A tryptophan, presenting its broad indole ring from a helix, is the most distinctive residue of this site on chorismate mutase from Cyanophyceae. Much of the remaining site consists of polar loops, and several arginines lend it positive charge. The binder is a minibinder of 69 residues. All structures and outcomes described here are computed predictions, and none has been measured experimentally.

Target sequence: MKFKSASVGIGLSVLSNLFYLGALSTPLVNSQRVLAQEVAASCPLPPEIAVTFLDSKCEAVKLERPQKFYRYYSSSTNKFGRYLTTNRYKTNVEVIRNLALNQEWGNQATTILKVTVPAGTTVYQGIVAPQTPAQCYPGGGQQTFIQDTRDPNIKWNDVGNLKIEAFSCP

Starting binder sequence: MSPEVKRLMRLLRRYFSPEEIEERIAEGMRTSEGAQEFKQAMKERMPDVDPEELKKALLLITPIMAGGQ

Predicted structure:
């Protein structure tokens, strides 16, 4: 089970930045709008995807030019997934830990894939949230999510293999 | 593969060929529509499975189709 960062536990984010009256930022930060914006606008994706980002925070970015990302995979089944990264890693253990790849779900991270996403695509970027147990899956890597990998203008190129080290999650 | 995932795959193979399971997981990783189609196929083809067992299977297949995250 992915867990959401602790920021969701207290839904009333009323502490700082409550009201901007007269002319400060108060109209933009009333408590009702701040709560809705903190939950929904912090990552405009369905909750089950948003929780994979640290603090459920992500930024929608429309690419102005083609952009290269990486994906790490281990089988044809998990090759063309929607979760990408800007980060080039060298070992399977680095990938598993930084991208919080829970090993129960089948991606052993053996192969390096370059993913070139075309201009005009909206991507969602942020930091990988930890998974349970966090000592095995601390997260902290960069995450780029795309909604649909069937776009024929996305290019997928194998560019090598990770160095395989033993991974243990007692 | 975890014991829960092994049990899930054993359950699915009673109703889907190995090739179909792999294809449907792969499509679910690519789009939300693919993921929903596989879950719907599970509901339609597995009416004799205990409802709680089916519910657990649907819950477990969801993160599998989320691509390892």
């Amino acid at each position: 089970m992915k867990f959401k960062s602790a920021s969701v536990g207290i839904g009333l984010s009323v502490l700082s930045n409550l009201f901007y009256l007269g002319a400060l930022s108060t109209p933009l930060v009333n408590s009702q709008r701040v709560l809705a914006q903190e939950v929904a606008a912090s990552c405009p994706l369905p909750p089950e995807i948003a929780v994979t980002f640290l603090d459920s925070k992500c930024e929608a970015v429309k690419l102005e030019r083609p952009q290269k990302f990486y994906r790490y995979y281990s089988s044809s089944t998990n090759k063309f997934g929607r979760y990408l990264t800007t980060n080039r890693y060298k070992t399977n253990v680095e990938v598993i830990r930084n991208l919080a790849l829970n090993q129960e779900w089948g991606n052993q991270a053996t192969t390096i894939l370059k993913v070139t996403v075309p201009a005009g695509t909206t991507v969602y970027q942020g930091i990988v949230a930890p998974q349970t147990p966090a000592q095995c899956y601390p997260g902290g890597g960069q995450q780029t999510f795309i909604q649909d990998t069937r776009d024929p203008n996305i290019k997928w190129n194998d560019v090598g293999n990770l160095k395989i080290e033993a991974f243990s999650c007692p | 593969m975890s014991p829960e995932v092994k049990r899930l795959m054993r359950l699915l193979r009673r109703y889907f060929s190995p090739e179909e399971i792999e294809e449907r997981i792969a499509e679910g990783m690519r789009t939300s529509e693919g993921a929903q189609e596989f879950k719907q196929a599970m509901k339609e083809r597995m009416p004799d499975v205990d409802p709680e067992e089916l519910k657990k299977a649907l819950l477990l297949i969801t993160p599998i189709m989320a691509g390892g995250q």

At the outset, helix 2 of the binder and the residues just after it lie along the target loops bearing Thr77 to Arg82 and Asp148 to Arg150. In helix 4, Pro63 and Ile64 rest against the target's tryptophan, Trp105, while Ala66 and the terminal Gln69 meet target Tyr83. Each round alters the working design, meaning the best so far, and is judged against it.

Round 1 introduces p.Ser32Phe at the start of helix 3, and the modelled interface improves. Serine donates or accepts hydrogen bonds and here pairs with target Arg82, whereas phenylalanine only grazes target Pro46, Glu48, Arg82 and Gln147. Elsewhere, binder Ser2 gains a hydrogen bond to target Glu104 and binder Gly68 loses one to target Asn102. These exchanges do not readily explain the gain. Phe32 enters the working design.

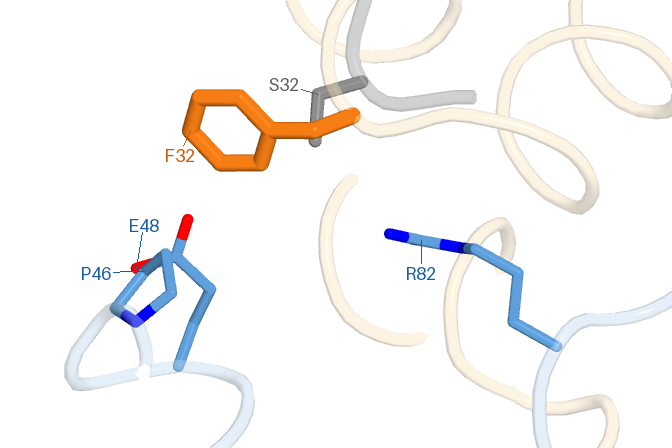
The p.Ser32Phe substitution beside target Pro46, Glu48 and Arg82, with the old side chain in gray, the new one in orange and target residues in blue. Here and below, any dashes link polar atoms that lie close in one sampled model; the text follows the consensus of the predictions, so the two can differ.

In round 2, p.Arg30Pro at the end of helix 2 is predicted to be strongly deleterious. The arginine lies against target Phe80, Thr149 and Arg150, and hydrogen-bonds to Thr149 through both backbone and side chain. With proline, the binder has no reliable placement. The rigid ring probably distorts the backbone that faces Thr149, and Arg30 stays.

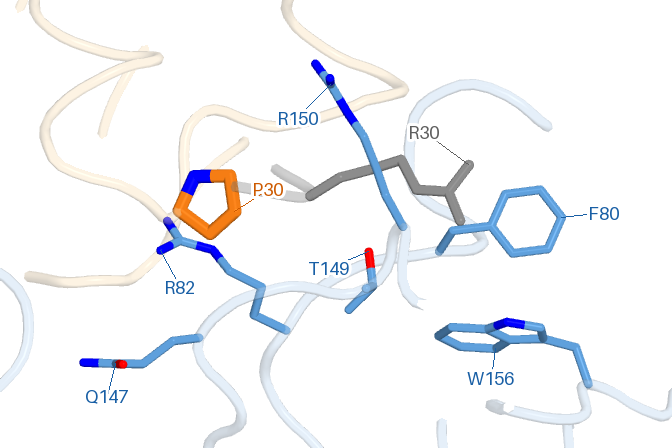
The p.Arg30Pro variant laid onto the earlier pose, with target Phe80, Arg82, Thr149 and Arg150.

With p.Glu27Tyr in helix 2, round 3 makes the modelled interaction much weaker. Glutamate forms a salt bridge with target Arg150, while the tyrosine variant finds no convincing position on the target. A bulky ring may fit this polar spot poorly, although size and charge change together here. The working design keeps Glu27.

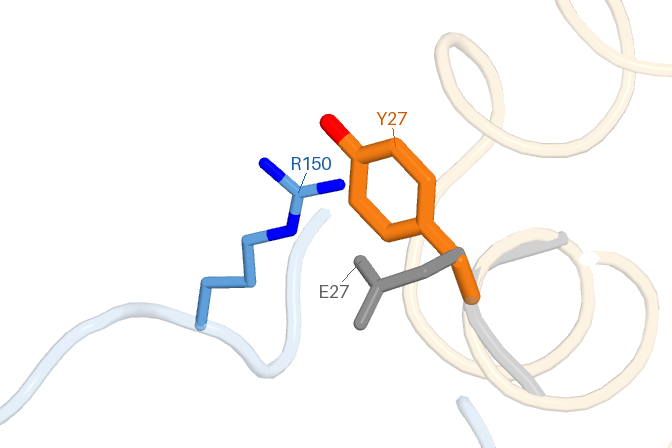
The p.Glu27Tyr variant superposed on the earlier pose, beside target Arg150.

Round 4 tests p.Ile25Ser in the same helix, and the modelled interface deteriorates sharply. Isoleucine sits against target Thr77, and the serine variant yields no dependable complex. A small polar side chain presumably cannot cover the threonine as well, and it may also support the binder's own fold less effectively. Ile25 is retained.

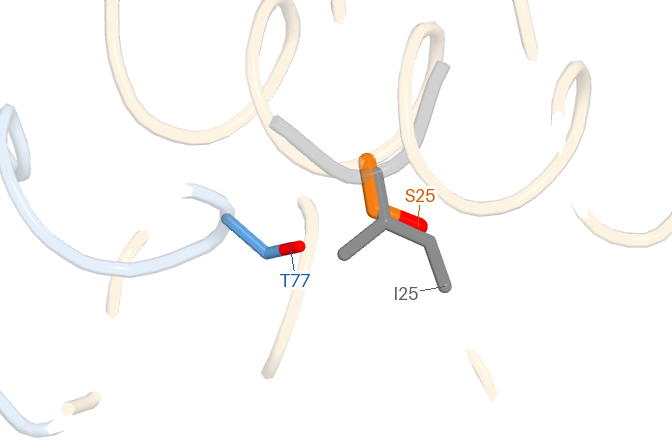
The p.Ile25Ser variant laid onto the earlier pose, beside target Thr77.

For p.Ala66Leu in helix 4, tried in round 5, the modelled interaction gets much stronger. Alanine by now only brushes target Tyr83. Leucine reaches target Glu48, and its backbone hydrogen-bonds to Tyr83. Binder Gln69 meanwhile leaves Tyr83 for target Trp105, gaining hydrogen bonds to that residue's backbone and to target Arg71. The longer side chain plausibly fills space along the aliphatic part of Glu48 and helps seat the C-terminus. Leu66 is carried forward.

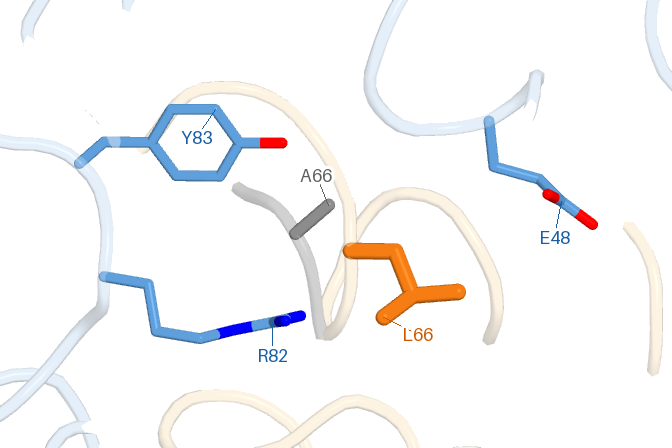
The p.Ala66Leu substitution with target Glu48, Arg82 and Tyr83.

Round 6 combines p.Ala26Leu and p.Arg30Leu in helix 2, a pair predicted to be severely deleterious. Beforehand, Ala26 fits against target Thr77 and Arg30 bonds to target Thr149; afterwards, the binder cannot be placed with confidence. Leucine might crowd the first position or leave polar partners unsatisfied at the second, but the effects are not separable. Neither substitution is kept.

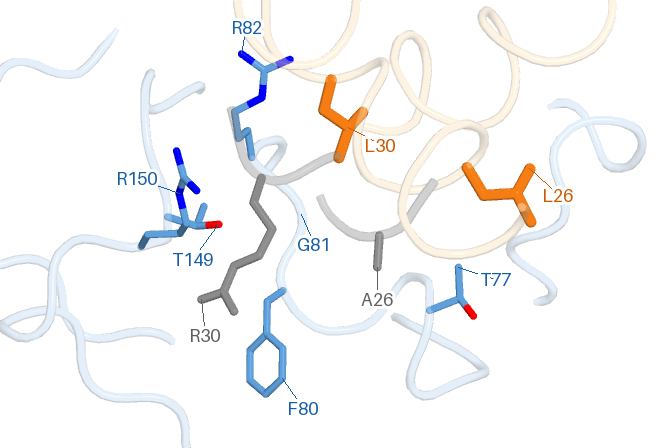
The p.Ala26Leu and p.Arg30Leu variant on the earlier pose, with target Thr77, Phe80, Thr149 and Arg150.

When round 7 pairs p.Thr31Ala, in the loop after helix 2, with the terminal p.Gln69Phe, the modelled interface deteriorates greatly. Threonine contacts target Asp148 and Arg150, and Gln69 hydrogen-bonds to target Arg71, Trp105 and Asn107. Neither replacement holds a lasting contact, the binder shifts, and its Leu66 leaves target Glu48. Either a shortened side chain or the loss of the amide could be responsible. Both are discarded.

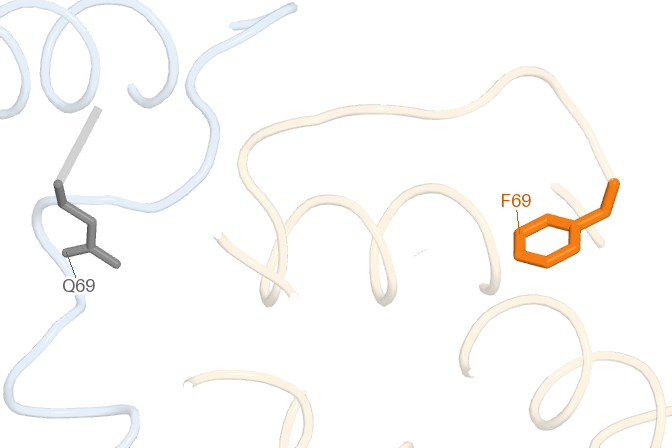
The p.Gln69Phe substitution, with the old binder laid onto the new pose and no target residue near enough to draw.

Round 8 places p.Gln36Glu in helix 3, and the modelled interaction gets weaker. Neither residue engages the target consistently. Binder Phe32 gains contact with target Ile49, Arg82 and Phe145, while binder Gln69 loses its hydrogen bond to the backbone of target Asn107. Any effect of the added charge appears indirect, and the contacts leave it unexplained. Gln36 remains.

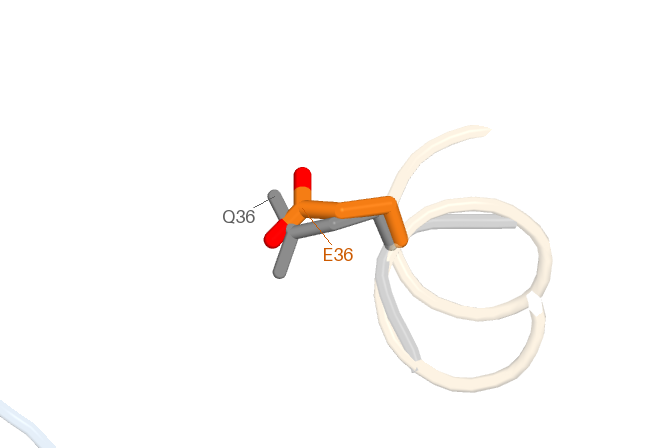
The p.Gln36Glu substitution, with no target residue within drawing range.

In round 9, p.Ser2Ala near the N-terminus and p.Arg30Phe in helix 2 together make the modelled interaction far weaker. Ser2 hydrogen-bonds to target Glu104, and Arg30 to target Thr149, but the variant has no trustworthy bound arrangement. Neither new side chain can form such bonds, and phenylalanine is also stiffer than arginine, so either substitution may contribute. The working design is unchanged.

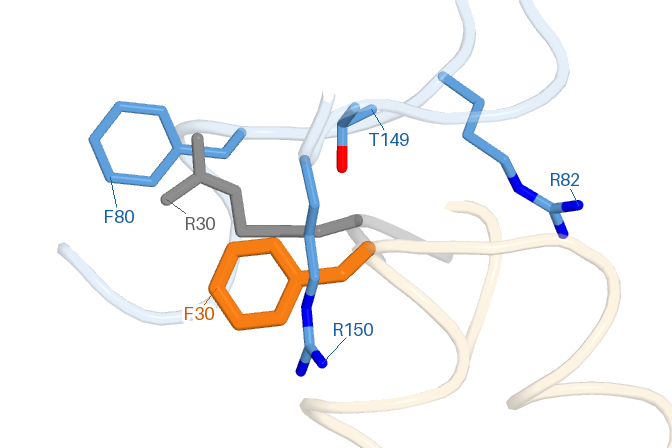
The p.Arg30Phe substitution with target Phe80, Arg82, Thr149 and Arg150.

Round 10 brings p.Phe32Asp in helix 3 and p.Pro63Lys in helix 4, and the combination is predicted to be beneficial. Position 32 exchanges a nonpolar contact with target Pro46 for a salt bridge to target Arg82, while lysine lies on target Trp105 as proline did. The gain comes although binder Ser2 loses its hydrogen bonds to target Glu104 and binder Glu4 approaches that like charge. Charge pairing is a likely contributor, but removing a helical proline could also help. Both substitutions join the working design.

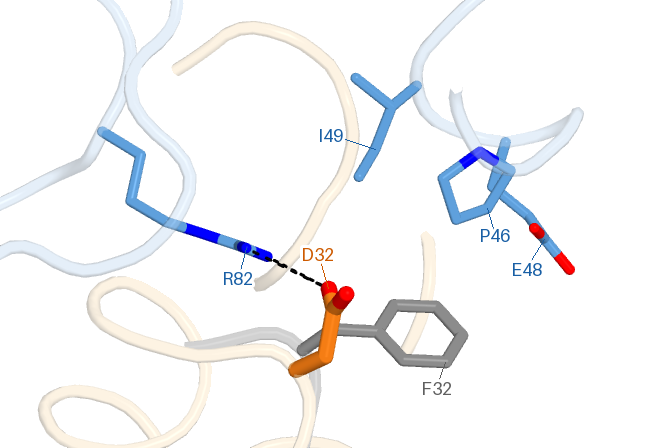
The p.Phe32Asp substitution with target Pro46, Glu48, Ile49 and Arg82.

Under p.Met29Ala in helix 2 and p.Gln36Glu in helix 3, the substitutions of round 11, the modelled interface deteriorates markedly. Methionine rests on target Asn78, and its backbone bonds to target Arg82. Alanine keeps a hydrogen bond to Arg82 but loses the pairing between backbones and the Asn78 contact. Glu36 again has no stable partner, and binder Gln69 loosens from target Trp105 and Asn107. Since p.Gln36Glu is already unfavorable alone, this round cannot establish the share due to alanine. The pair is dropped.

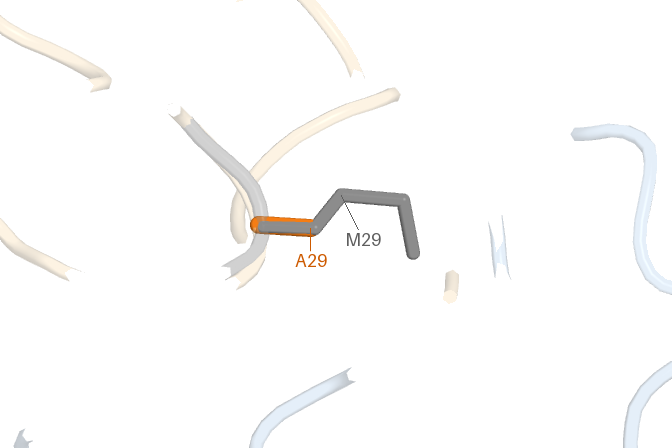
The p.Met29Ala substitution, with the old binder superposed on the new pose and no target residue close enough to show.

Round 12 makes p.Gln69Glu at the C-terminus, which is predicted to be deleterious. Glutamate gains a salt bridge with target Arg71 and contact with target Tyr83. It gives up glutamine's fit against target Trp105 and Asn107, along with the side-chain hydrogen bond to the Asn107 backbone. An amide can donate a hydrogen bond where a carboxylate cannot, which may outweigh the new charge pair. Gln69 is kept.

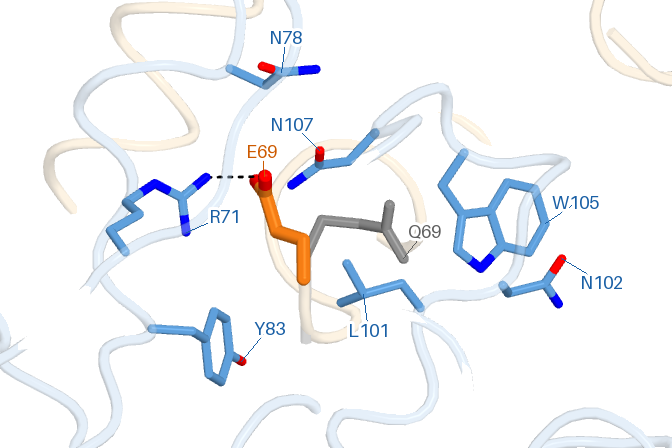
The p.Gln69Glu substitution among target Arg71, Tyr83, Trp105 and Asn107.

After p.Ala26Gly in helix 2, in round 13, the modelled interaction gets substantially weaker. Alanine's methyl group meets target Thr77, and without it no credible complex emerges. Glycine both removes that surface and tends to destabilize helices. Taken with the less clear-cut leucine result of round 6, this suggests a preference for a small, helix-forming residue. Ala26 stays.

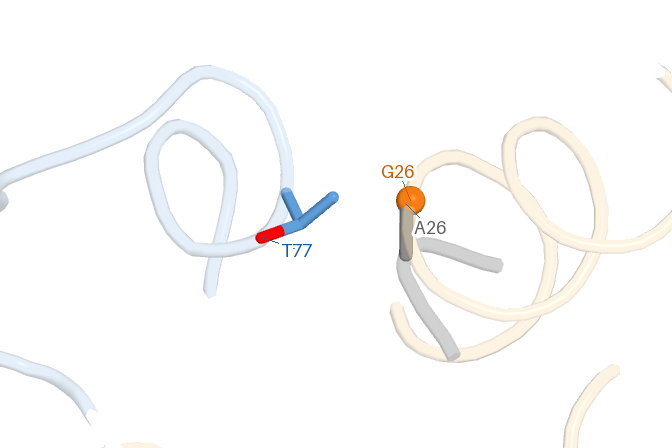
The p.Ala26Gly variant laid onto the earlier pose, beside target Thr77.

In round 14, p.Arg30Gln in helix 2 is predicted to be essentially neutral. Glutamine preserves contact with target Phe80 and Arg150 and the backbone pairing with target Thr149. Arginine's side-chain hydrogen bonds to Thr149 disappear, as does the salt bridge from binder Glu27 to Arg150, so these seem dispensable here. Compared with proline, leucine and phenylalanine, a flexible polar side chain may better preserve the backbone's fit. Without a gain, the working design retains Arg30.

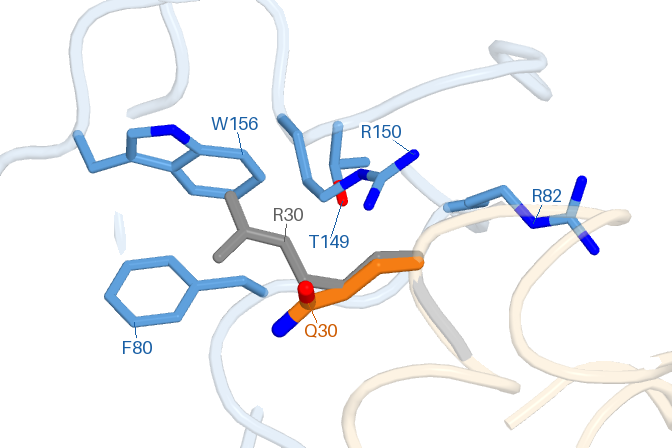
The p.Arg30Gln substitution with target Phe80, Arg82, Thr149, Arg150 and Trp156.

Round 15 applies p.Met29Ala alone, and the modelled interface deteriorates steeply. Position 29 again loses contact with target Asn78 and backbone pairing with target Arg82. Farther away, binder Leu60 meets target Trp105, but binder Leu66 loses its hydrogen bond to target Tyr83 and binder Gln69 slips off Trp105. The truncation thus suffices for a large predicted loss, perhaps because methionine helps orient the whole binder. Met29 is retained.

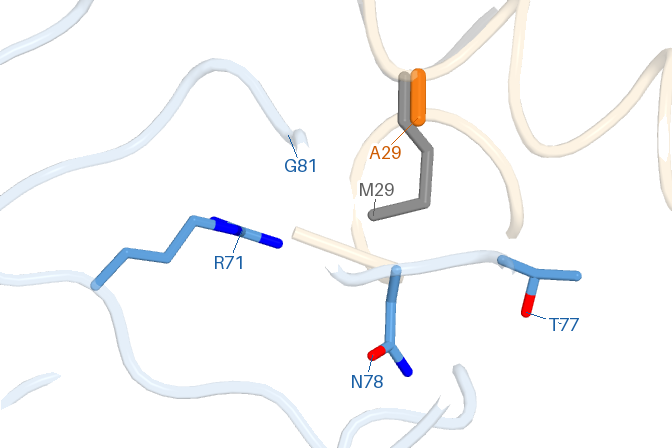
The p.Met29Ala substitution with target Arg71, Thr77, Asn78 and Gly81.

With p.Asp32Leu in helix 3, round 16 leaves the modelled interaction weaker. The salt bridge to target Arg82 gives way to glancing contacts with target Pro46, Arg82 and Gln147, much like those of phenylalanine earlier. Because binder Lys63 is present in both designs, the comparison supports a contribution from aspartate itself, most likely through its charge. Asp32 stays.

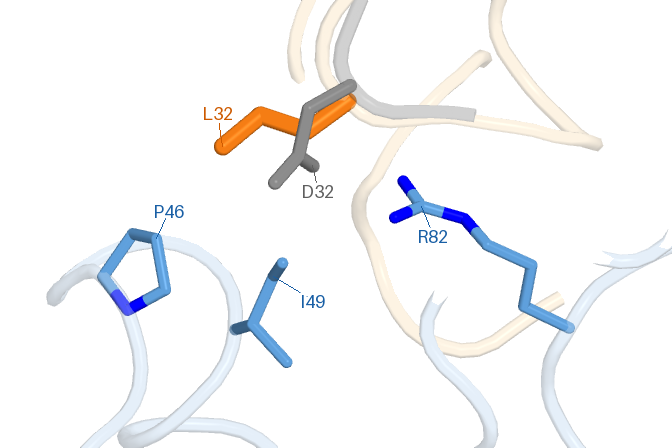
The p.Asp32Leu substitution with target Pro46, Ile49 and Arg82.

Round 17 joins p.Glu27Gln in helix 2 with p.Gly68Val in the tail, and the pair is predicted to be highly deleterious. The salt bridge to target Arg150 becomes a hydrogen bond. Glycine skims target Thr52, Tyr83, Leu99 and Leu101, whereas valine lightly meets target Ala100, Trp105 and Gln131. The binder shifts, breaking backbone hydrogen bonds from its Met29, Leu66 and Gln69 to target Arg82, Tyr83 and Arg71, respectively. Branched valine may restrict the tail, though its effect is not isolated. Neither substitution is adopted.

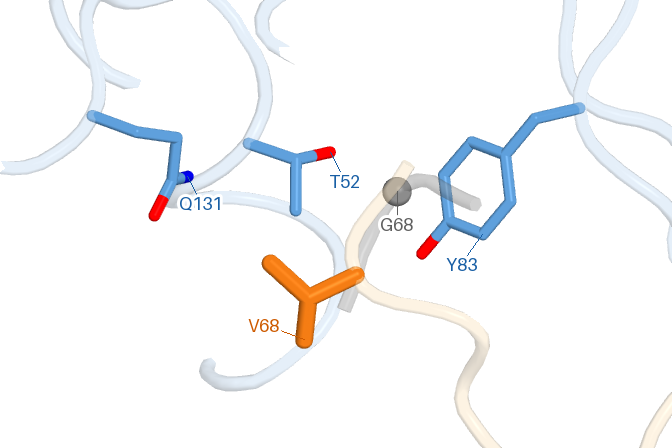
The p.Gly68Val substitution with target Thr52, Tyr83 and Gln131.

The best design overall is that of round 10, which differs from the start by p.Ser32Asp, p.Pro63Lys and p.Ala66Leu. Its interface is predicted with confidence, and its modelled interaction is much stronger than that of the starting binder.

Final binder sequence: MSPEVKRLMRLLRRYFSPEEIEERIAEGMRTDEGAQEFKQAMKERMPDVDPEELKKALLLITKIMLGGQ

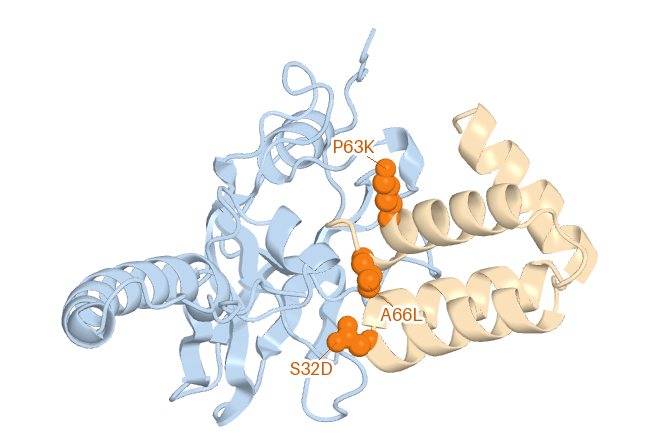
The whole final complex, with the target in pale blue, the binder in pale orange and side chains that differ from the start as orange spheres.

The predictions favor a binder that holds both parts of this site at once. Along helix 2, they favor hydrophobic Ile25 and small Ala26 against target Thr77, a long Met29 over target Asn78, and Glu27 and Thr31 beside target Arg150. Position 30 accepts arginine or glutamine, each preserving the backbone bond to target Thr149, and position 32 does best with an acid facing target Arg82. At the other end, they favor leucine at 66 against target Glu48 and a neutral amide at 69 beside target Trp105 and Asn107. Binder Lys63 and Ile64 cover the tryptophan, although neither is tested alone.

The predictions disfavor proline or glycine at the tested positions of helix 2, shortening Ile25 or Met29, tyrosine at 27, and glutamate at 36 or 69. Bulky hydrophobic residues at 26, 30, 68 and 69 also fare poorly, though only paired substitutions show this. Despite the site's arginines, added negative charge appears useful only where it finds a partner without displacing the packing and backbone hydrogen bonds that seat the binder.